The target is an HMG box domain-containing protein from Rhabditida, possibly a single domain of it: MTKKKSNGFMFFADSRRAFYEAEAGCNFGSKRLVERAADDWKQMSHTEQEHWKTESKRRAEEQL

The starting antibody Fv, numbered sequentially along each chain, is: VH: DVQLQESGPGLVKPSQSLSLTCSVTGYSLTKDSAWSWIRQFPGNKLEWMGYIFSSGQTGFNPSLKSRFSITRDTSKNQFFLKLNSVTTEDTATYYCTRENQIREITDFWGQGTSVTVSS VL: DIQLTQTTSSLSASLGDRVTISCRASQDAGYHFNWYQQKPDGTVKLLIYYTILQQSGVPSRFTASGSGRDYSLAISNLEQEDIATYFCQQHNDPPETFGGGTKLEIK

Backbone model:
């Protein structure tokens, strides 16, 4: 029941928008994107999630 | 346990349509995933052609314009490629593949079927 | 469209060597970046996904790195079974695209 959000999760979710919209045949708002991405995120291993979190931090630092 | 096998003609004349079948065993086309066609030209270049999702929605490479279509028969657990108005530039090895929905990876590939477009 | 360039089309190396295969993207290719091995018989398998993660069953001597536009695959301690063509792929911006391949030969 606990919904988990992170900068890594949002980076993952944003990266998947095009795929999810193609899968559904329609555009997603933020809520639908987050809900769809959370289903995949929950199935990812801890190692996979940690790599996304690390890459999110790296990219944020490069923009500064 | 997931297996994909391409079948269809190996020779097609210019201006005709190419039709190929992918037979899938060990996994249902409607459960999840995206089911794709990827072709490899002489000289090794790979091109993603398009996919059909478990939902039945489709997407395709804009480079193929309206020439390409992908359909399925869920009762036979098969999906199909049709490429209209072929030219010699469509000569390639055609692979059918499964794209893992969670990781955006092509984790299962068929053996490939060689198609030559020639008079 | 993101174009991927593998400028080295063919490499020749010795057993036990370490080689690096480069792939350069025409623009930021994101984190959905994969590497595939195609054996001489045409069999294709996934080696690396999410830029750096090894697929299950892939030997630890296959490693990868990259971000933005520059990506690489490294193969250490080369073995005879590594004779193959290696392809990079981006799956970040549709349409998904592949590099031109790098053929590895063992001399």
């Amino acid at each position: 029941m606990t919904k988990k959000k992170s900068n890594g999760f949002m980076f993952f979710a944003d990266s998947r928008r095009a795929f999810y919209e193609a899968e559904a045949g329609c555009n997603f708002g933020s809520k639908r994107l987050v809900e769809r991405a959370a289903d995949d995120w929950k199935q990812m291993s801890h190692t996979e999630q940690e790599h996304w979190k690390t890459e999110s931090k790296r990219r944020a630092e490069e923009q500064l | 346990d997931v297996q994909l096998q391409e079948s269809g003609p190996g020779l097609v004349k210019p201006s005709q349509s190419l039709s190929l079948t992918c037979s899938v065993t060990g996994y249902s086309l409607t459960k999840d995933s995206a089911w794709s066609w990827i072709r490899q030209f002489p000289g090794n270049k790979l091109e993603w052609m398009g996919y059909i999702f478990s939902s039945g929605q489709t997407g395709f490479n804009p480079s193929l314009k309206s020439r390409f279509s992908i359909t399925r028969d869920t009762s036979k657990n098969q999906f199909f490629l049709k490429l209209n108005s072929v030219t010699t530039e469509d000569t390639a090895t055609y692979y059918c593949t499964r794209e893992n929905q969670i990781r955006e990876i092509t984790d299962f590939w068929g053996q490939g079927t060689s198609v030559t477009v020639s008079s | 469209d993101i174009q991927l360039t593998q400028t080295t089309s063919s490499l020749s190396a010795s057993l036990g060597d370490r080689v690096t295969i480069s792939c350069r993207a025409s623009q930021d290719a994101g984190y959905h970046f994969n590497w595939y091995q195609q054996k001489p018989d045409g069999t294709v398998k996934l080696l690396i996904y999410y830029t750096i993660l090894q697929q299950s069953g892939v030997p630890s001597r296959f490693t990868a790195s990259g971000s933005g536009r520059d990506y690489s695959l490294a193969i250490s301690n080369l073995e005879q079974e590594d004779i193959a063509t290696y392809f990079c792929q981006q799956h970040n911006d549709p349409p998904e695209t592949f590099g031109g391949g790098t053929k590895l030969e063992i001399k």

All complexes are modelled, so the structures and binding outcomes are predictions rather than measurements.

## Variant 1: heavy-chain R103→E

Heavy-chain R103, in CDR-H3, forms a salt bridge with target E48. With glutamate in its place, the variant is predicted to bind far more loosely than the parent, here the starting design. No reliable pose emerges, but repulsion between the two acidic side chains is a plausible cause. Arginine stays.

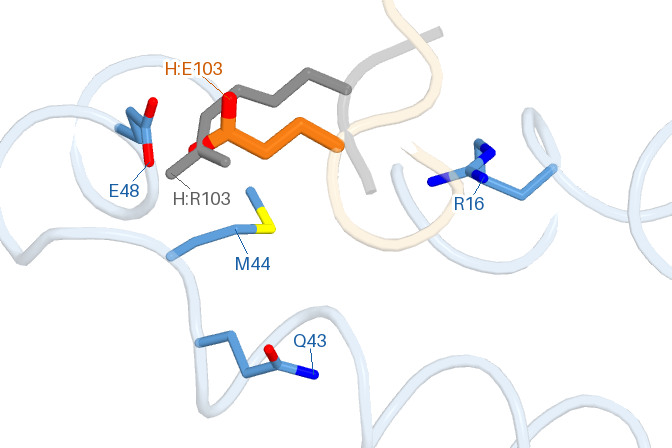
Heavy-chain R103→E is overlaid on the parent's pose, with the old side chain gray, the new one orange, and target R16, Q43, M44 and E48 blue. Here and below, any dashes link polar atoms that lie close in one sampled model; the text counts only contacts that most of the models share.

## Variant 2: heavy-chain R103→V

Valine, small and nonpolar, replaces the same partner of target E48. Predicted affinity worsens sharply, and the parent is kept. The pose is again uncertain. Since valine carries no charge, losing the arginine appears costly even without repulsion.

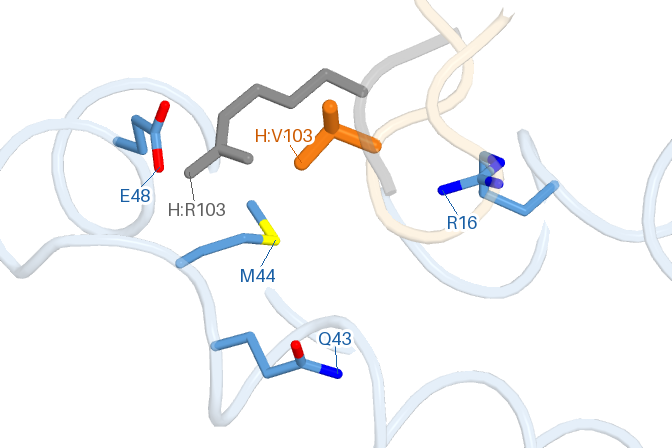
Heavy-chain R103→V is overlaid on the parent's pose beside target R16, Q43, M44 and E48.

## Variant 3: light-chain Y31→L

Light-chain Y31, in CDR-L1, rests against target F11, H51, W52 and E55. According to the model, leucine here greatly enhances recognition of the target, and this variant becomes the parent.

Leucine touches the same residues. Elsewhere, light-chain Y50 gains a backbone hydrogen bond to target H51, and heavy-chain A34 meets target F19. The smaller hydrophobic side chain probably fits this largely aromatic patch better, letting neighbouring loops settle against the target.

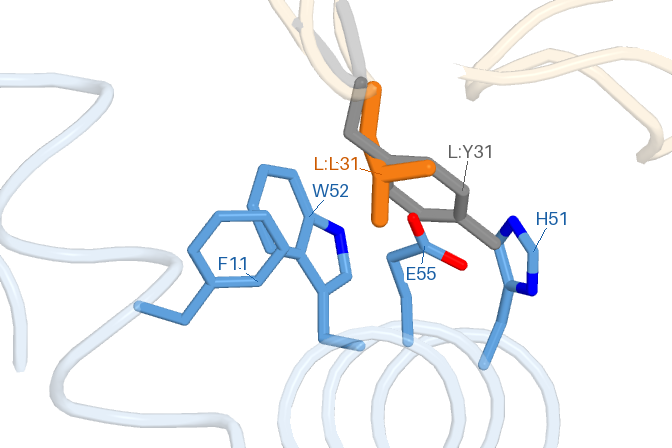
Light-chain Y31→L is shown among target F11, H51, W52 and E55.

## Variant 4: heavy-chain R103→F

In the new parent, heavy-chain R103 both lies against target E48 and pairs with its charge. With phenylalanine, computed affinity is far down, so the mutation is dropped. The variant cannot be placed with confidence, but the result suggests that bulk is no substitute for positive charge.

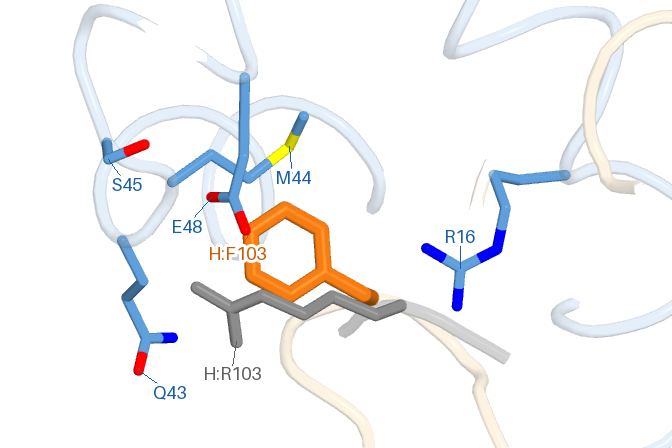
Heavy-chain R103→F is overlaid on the parent's pose near target R16, Q43, M44, S45 and E48.

## Variant 5: heavy-chain R103→N

Asparagine offers a short, neutral amide in place of the arginine bridging to target E48. Binding is predicted to be looser than the parent's, and arginine is retained.

Asparagine only grazes target E48, while neighbouring heavy-chain I102 loses its backbone hydrogen bond to target R16 and its contact with target D40. An amide seems less disruptive than the other replacements, yet it lacks arginine's reach and charge.

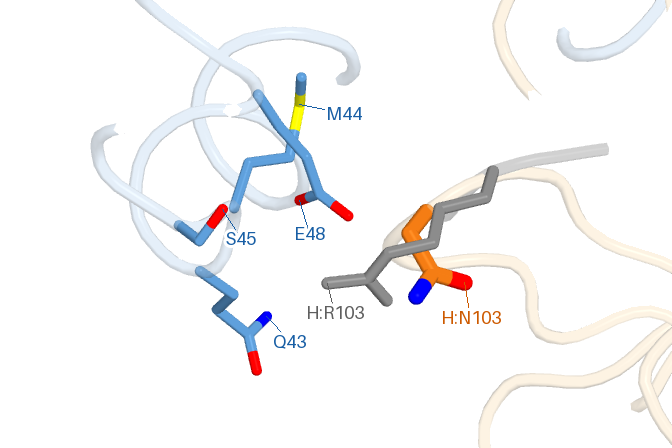
Heavy-chain R103→N is shown with target Q43, M44, S45 and E48.

## Variant 6: heavy-chain I102→W

Heavy-chain I102, in CDR-H3, contacts target D40, Q43 and M44, and its backbone hydrogen-bonds to target R16. Tryptophan greatly worsens predicted affinity and is not kept. The indole retains those side-chain contacts and reaches target E48, but the backbone bond disappears. Accommodating the large ring probably shifts the loop.

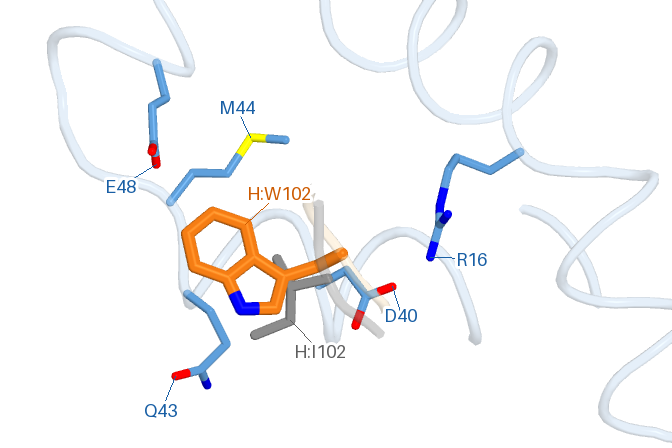
Heavy-chain I102→W is shown with target R16, D40, Q43, M44 and E48.

## Variant 7: light-chain L53→K

Light-chain L53, in CDR-L2, sits against target E48. In the model, lysine probably impairs recognition, so leucine remains. Lysine hydrogen-bonds to target T47 and gives up the contact with target E48, forming no salt bridge. The new bond apparently does not repay the lost packing; a nearby opposite charge does not guarantee pairing.

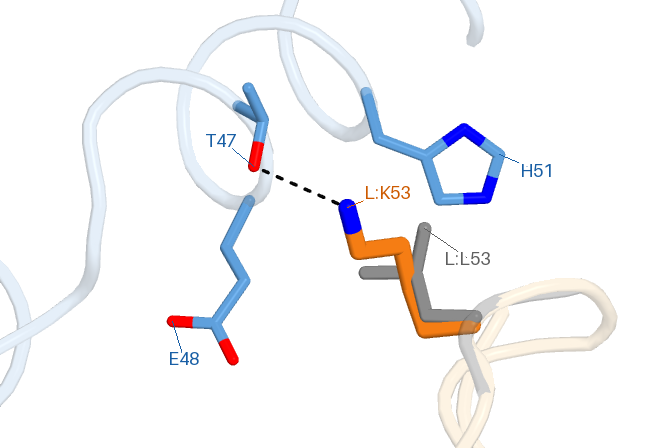
Light-chain L53→K is shown beside target T47, E48 and H51.

## Variant 8: heavy-chain Y51→I

Heavy-chain Y51, in CDR-H2, only brushes target F19 and A22 in the parent. With isoleucine, computed affinity is essentially flat, and the parent stands. Isoleucine makes no lasting contact, and heavy-chain A34 loses touch with target F19. The tyrosine ring seems to contribute little.

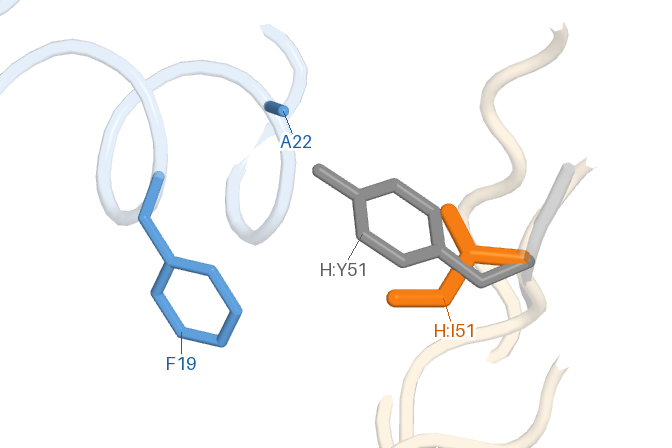
Heavy-chain Y51→I is shown near target F19 and A22.

## Variant 9: light-chain D28→N

Light-chain D28, in CDR-L1, forms a salt bridge with target R59. The asparagine variant is expected to bind more loosely than the parent and is set aside. Only a glancing contact with target R59 survives. Because asparagine nearly matches aspartate in shape, the missing charge is the likely cause.

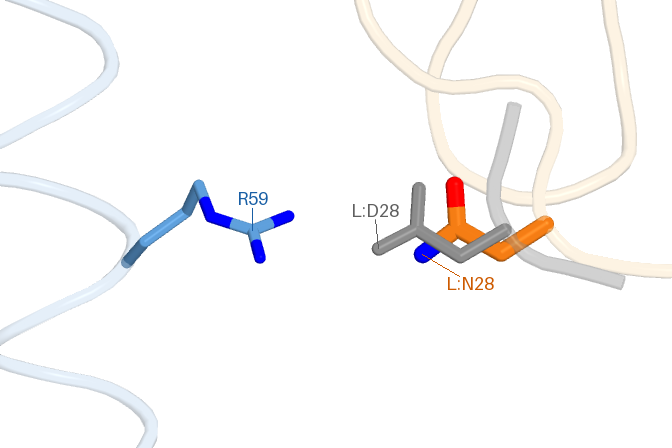
Light-chain D28→N is shown with target R59.

## Variant 10: heavy-chain I102→Y

Tyrosine replaces the isoleucine that touches target D40, Q43 and M44 and bonds through its backbone to target R16. Predicted affinity falls steeply, so isoleucine stays.

Tyrosine still meets target D40 and Q43 but loses both target M44 and the backbone bond. Tryptophan breaks the same bond, which suggests that large aromatic rings cannot fit here without displacing the main chain.

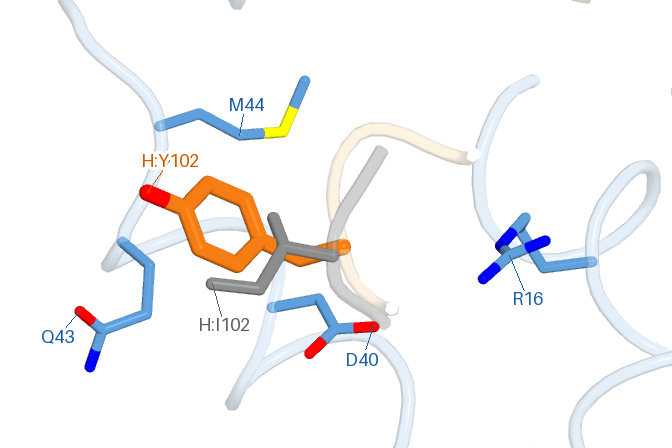
Heavy-chain I102→Y is shown with target R16, D40, Q43 and M44.

## Variant 11: light-chain H91→L

Light-chain H91, in CDR-L3, makes marginal contact with target F19. By the model's estimate, leucine probably enhances recognition, and the mutation joins light-chain Y31→L in the parent.

Leucine has no persistent contact of its own. However, heavy-chain E99 now meets target F19 and light-chain L53 meets target H51, while light-chain Y50 leaves target E48. The benefit is presumably indirect, perhaps arising as the surrounding loops adjust to the loss of histidine.

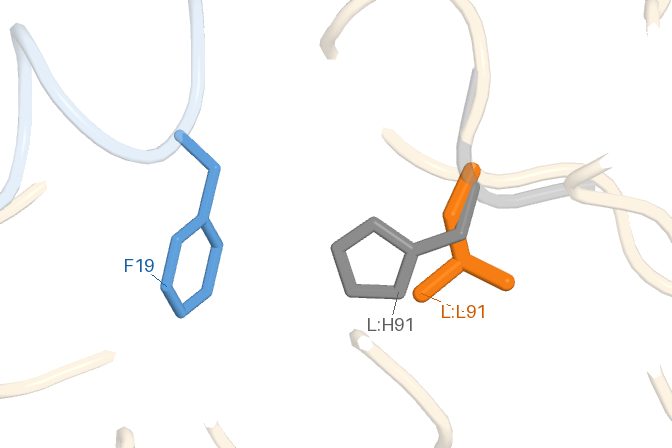
Light-chain H91→L is shown near target F19.

## Variant 12: light-chain G30→A

Light-chain G30, in CDR-L1, scarcely reaches target R59. With alanine, predicted binding is on par with the parent's, and glycine is kept. Alanine contacts target F11, but a hydrogen bond between light-chain T51 and target H51 is lost, and heavy-chain Q101 replaces heavy-chain E99 against target F19. These gains and losses may cancel.

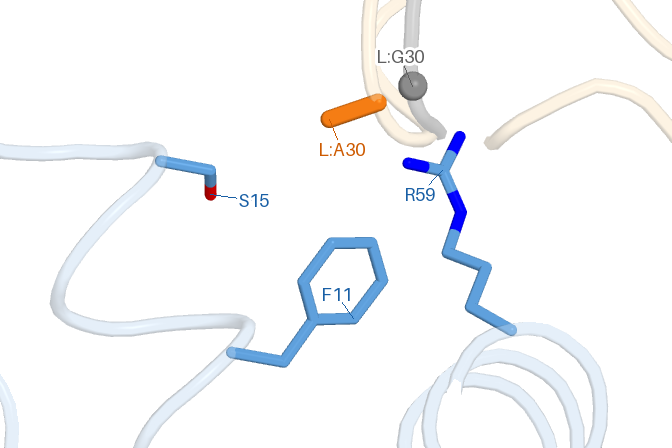
Light-chain G30→A is shown with target F11, S15 and R59.

## Variant 13: heavy-chain S55→N

Heavy-chain S55, in CDR-H2, hydrogen-bonds to the backbone of target E23. Asparagine roughly maintains predicted affinity, leaving the parent unchanged. It makes the same bond, although heavy-chain Q57 loses contact with target A24 and G25. Either small polar side chain appears adequate.

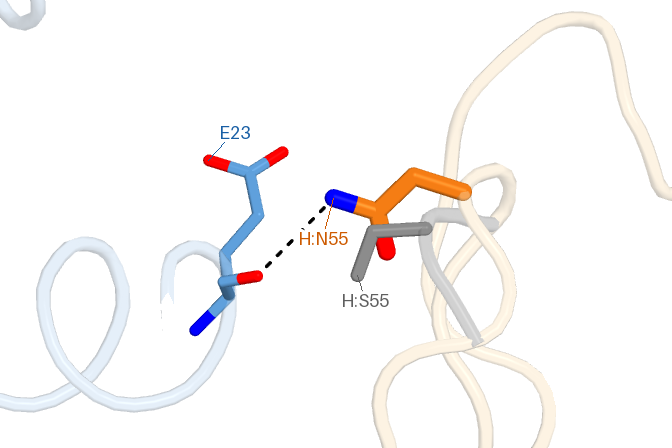
Heavy-chain S55→N is shown beside target E23.

## Variant 14: light-chain L91→S

Serine replaces light-chain L91, which has no stable contact with the target. The model indicates that recognition probably stays intact, and leucine remains in the parent. Serine does not engage the target either. That such different residues perform alike suggests the earlier gain comes from removing histidine more than from adding hydrophobicity.

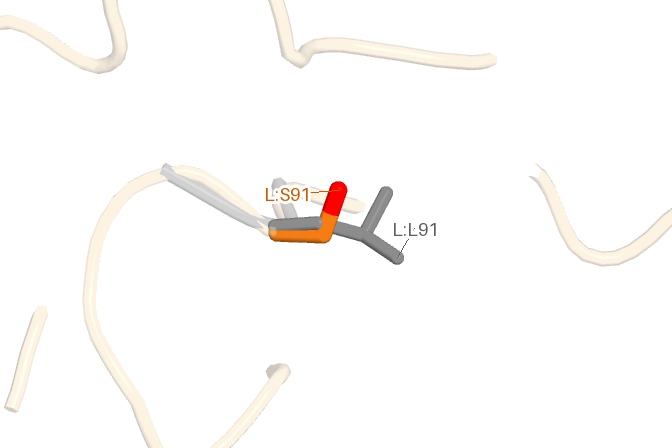
Light-chain L91→S is shown with no target residue close enough to draw.

## Variant 15: light-chain L31→Y

This mutation restores tyrosine where leucine lies against target F11, H51, W52 and E55. Computed affinity is down sharply, so leucine is retained.

Tyrosine hydrogen-bonds to target E55 and R58 and touches target R59. It loses contact with target H51, however, and light-chain T51 loses its hydrogen bond to that residue. In agreement with variant 3, fit at this patch seems to matter more than added polar bonds.

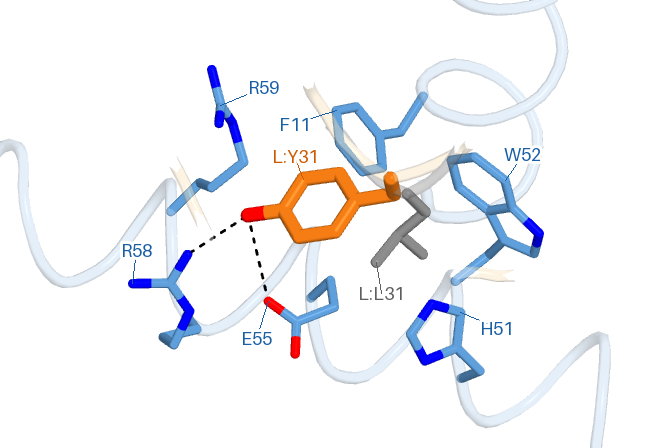
Light-chain L31→Y is shown among target F11, H51, W52, E55, R58 and R59.

## Variant 16: light-chain H32→F

Light-chain H32, in CDR-L1, hydrogen-bonds to target S15 and leans on target R16 and W52. The phenylalanine variant is predicted to bind far more loosely than the parent and is discarded.

The new ring touches target F12, S15, R16 and W52 but cannot supply histidine's hydrogen bond. The bond from light-chain T51 to target H51 also disappears. Gains elsewhere, including a bond from heavy-chain Q101 to target E23, apparently cannot compensate.

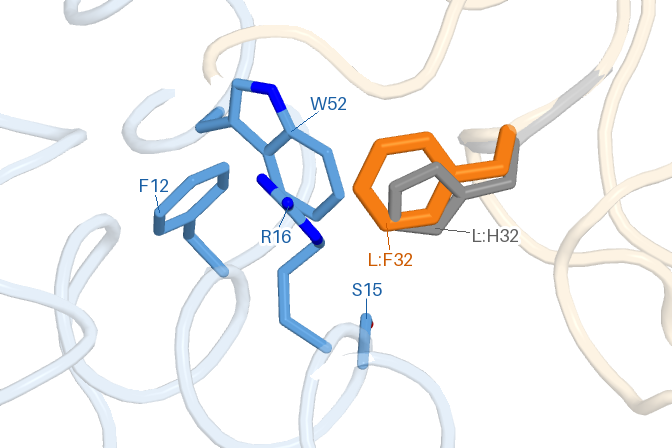
Light-chain H32→F is shown with target F12, S15, R16 and W52.

## The resulting design

The best design carries light-chain Y31→L and H91→L. Its interface is modelled with confidence, and it is predicted to bind far better than the starting Fv.

Its sequence is: VH: DVQLQESGPGLVKPSQSLSLTCSVTGYSLTKDSAWSWIRQFPGNKLEWMGYIFSSGQTGFNPSLKSRFSITRDTSKNQFFLKLNSVTTEDTATYYCTRENQIREITDFWGQGTSVTVSS VL: DIQLTQTTSSLSASLGDRVTISCRASQDAGLHFNWYQQKPDGTVKLLIYYTILQQSGVPSRFTASGSGRDYSLAISNLEQEDIATYFCQQLNDPPETFGGGTKLEIK

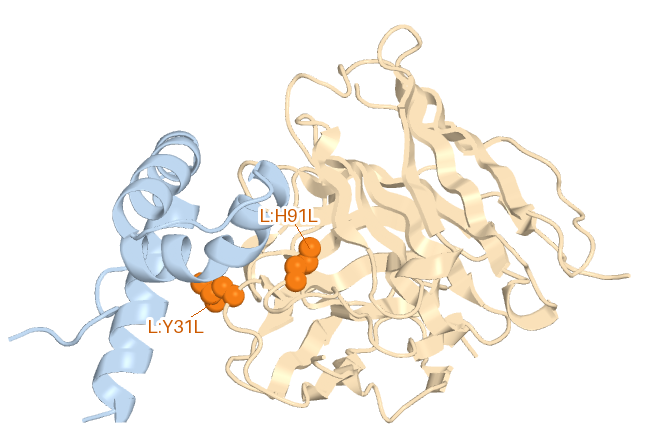
The final complex shows the target in pale blue, the binder in pale orange, and the side chains from light-chain Y31→L and H91→L as orange spheres.

The predictions favor complementary charges at the salt bridges: arginine at heavy-chain 103 for target E48, and aspartate at light-chain 28 for target R59. They favor medium-sized aliphatic side chains for packing: leucine at light-chain 31 against target F11, H51 and W52, leucine at light-chain 53, and isoleucine at heavy-chain 102, whose backbone bonds to target R16. Light-chain 32 appears to need a hydrogen-bonding side chain, such as histidine, for target S15. Heavy-chain F53 and E104 also contact target F19, although no variant tests them.

There is latitude for isoleucine at heavy-chain 51, asparagine at heavy-chain 55 and alanine at light-chain 30, while light-chain 91 does better with leucine or serine than with histidine. The predictions disfavor breaking either tested salt bridge, placing large aromatic rings at heavy-chain 102 or tyrosine at light-chain 31, putting lysine at light-chain 53, and trading the polar ring at light-chain 32 for a nonpolar one.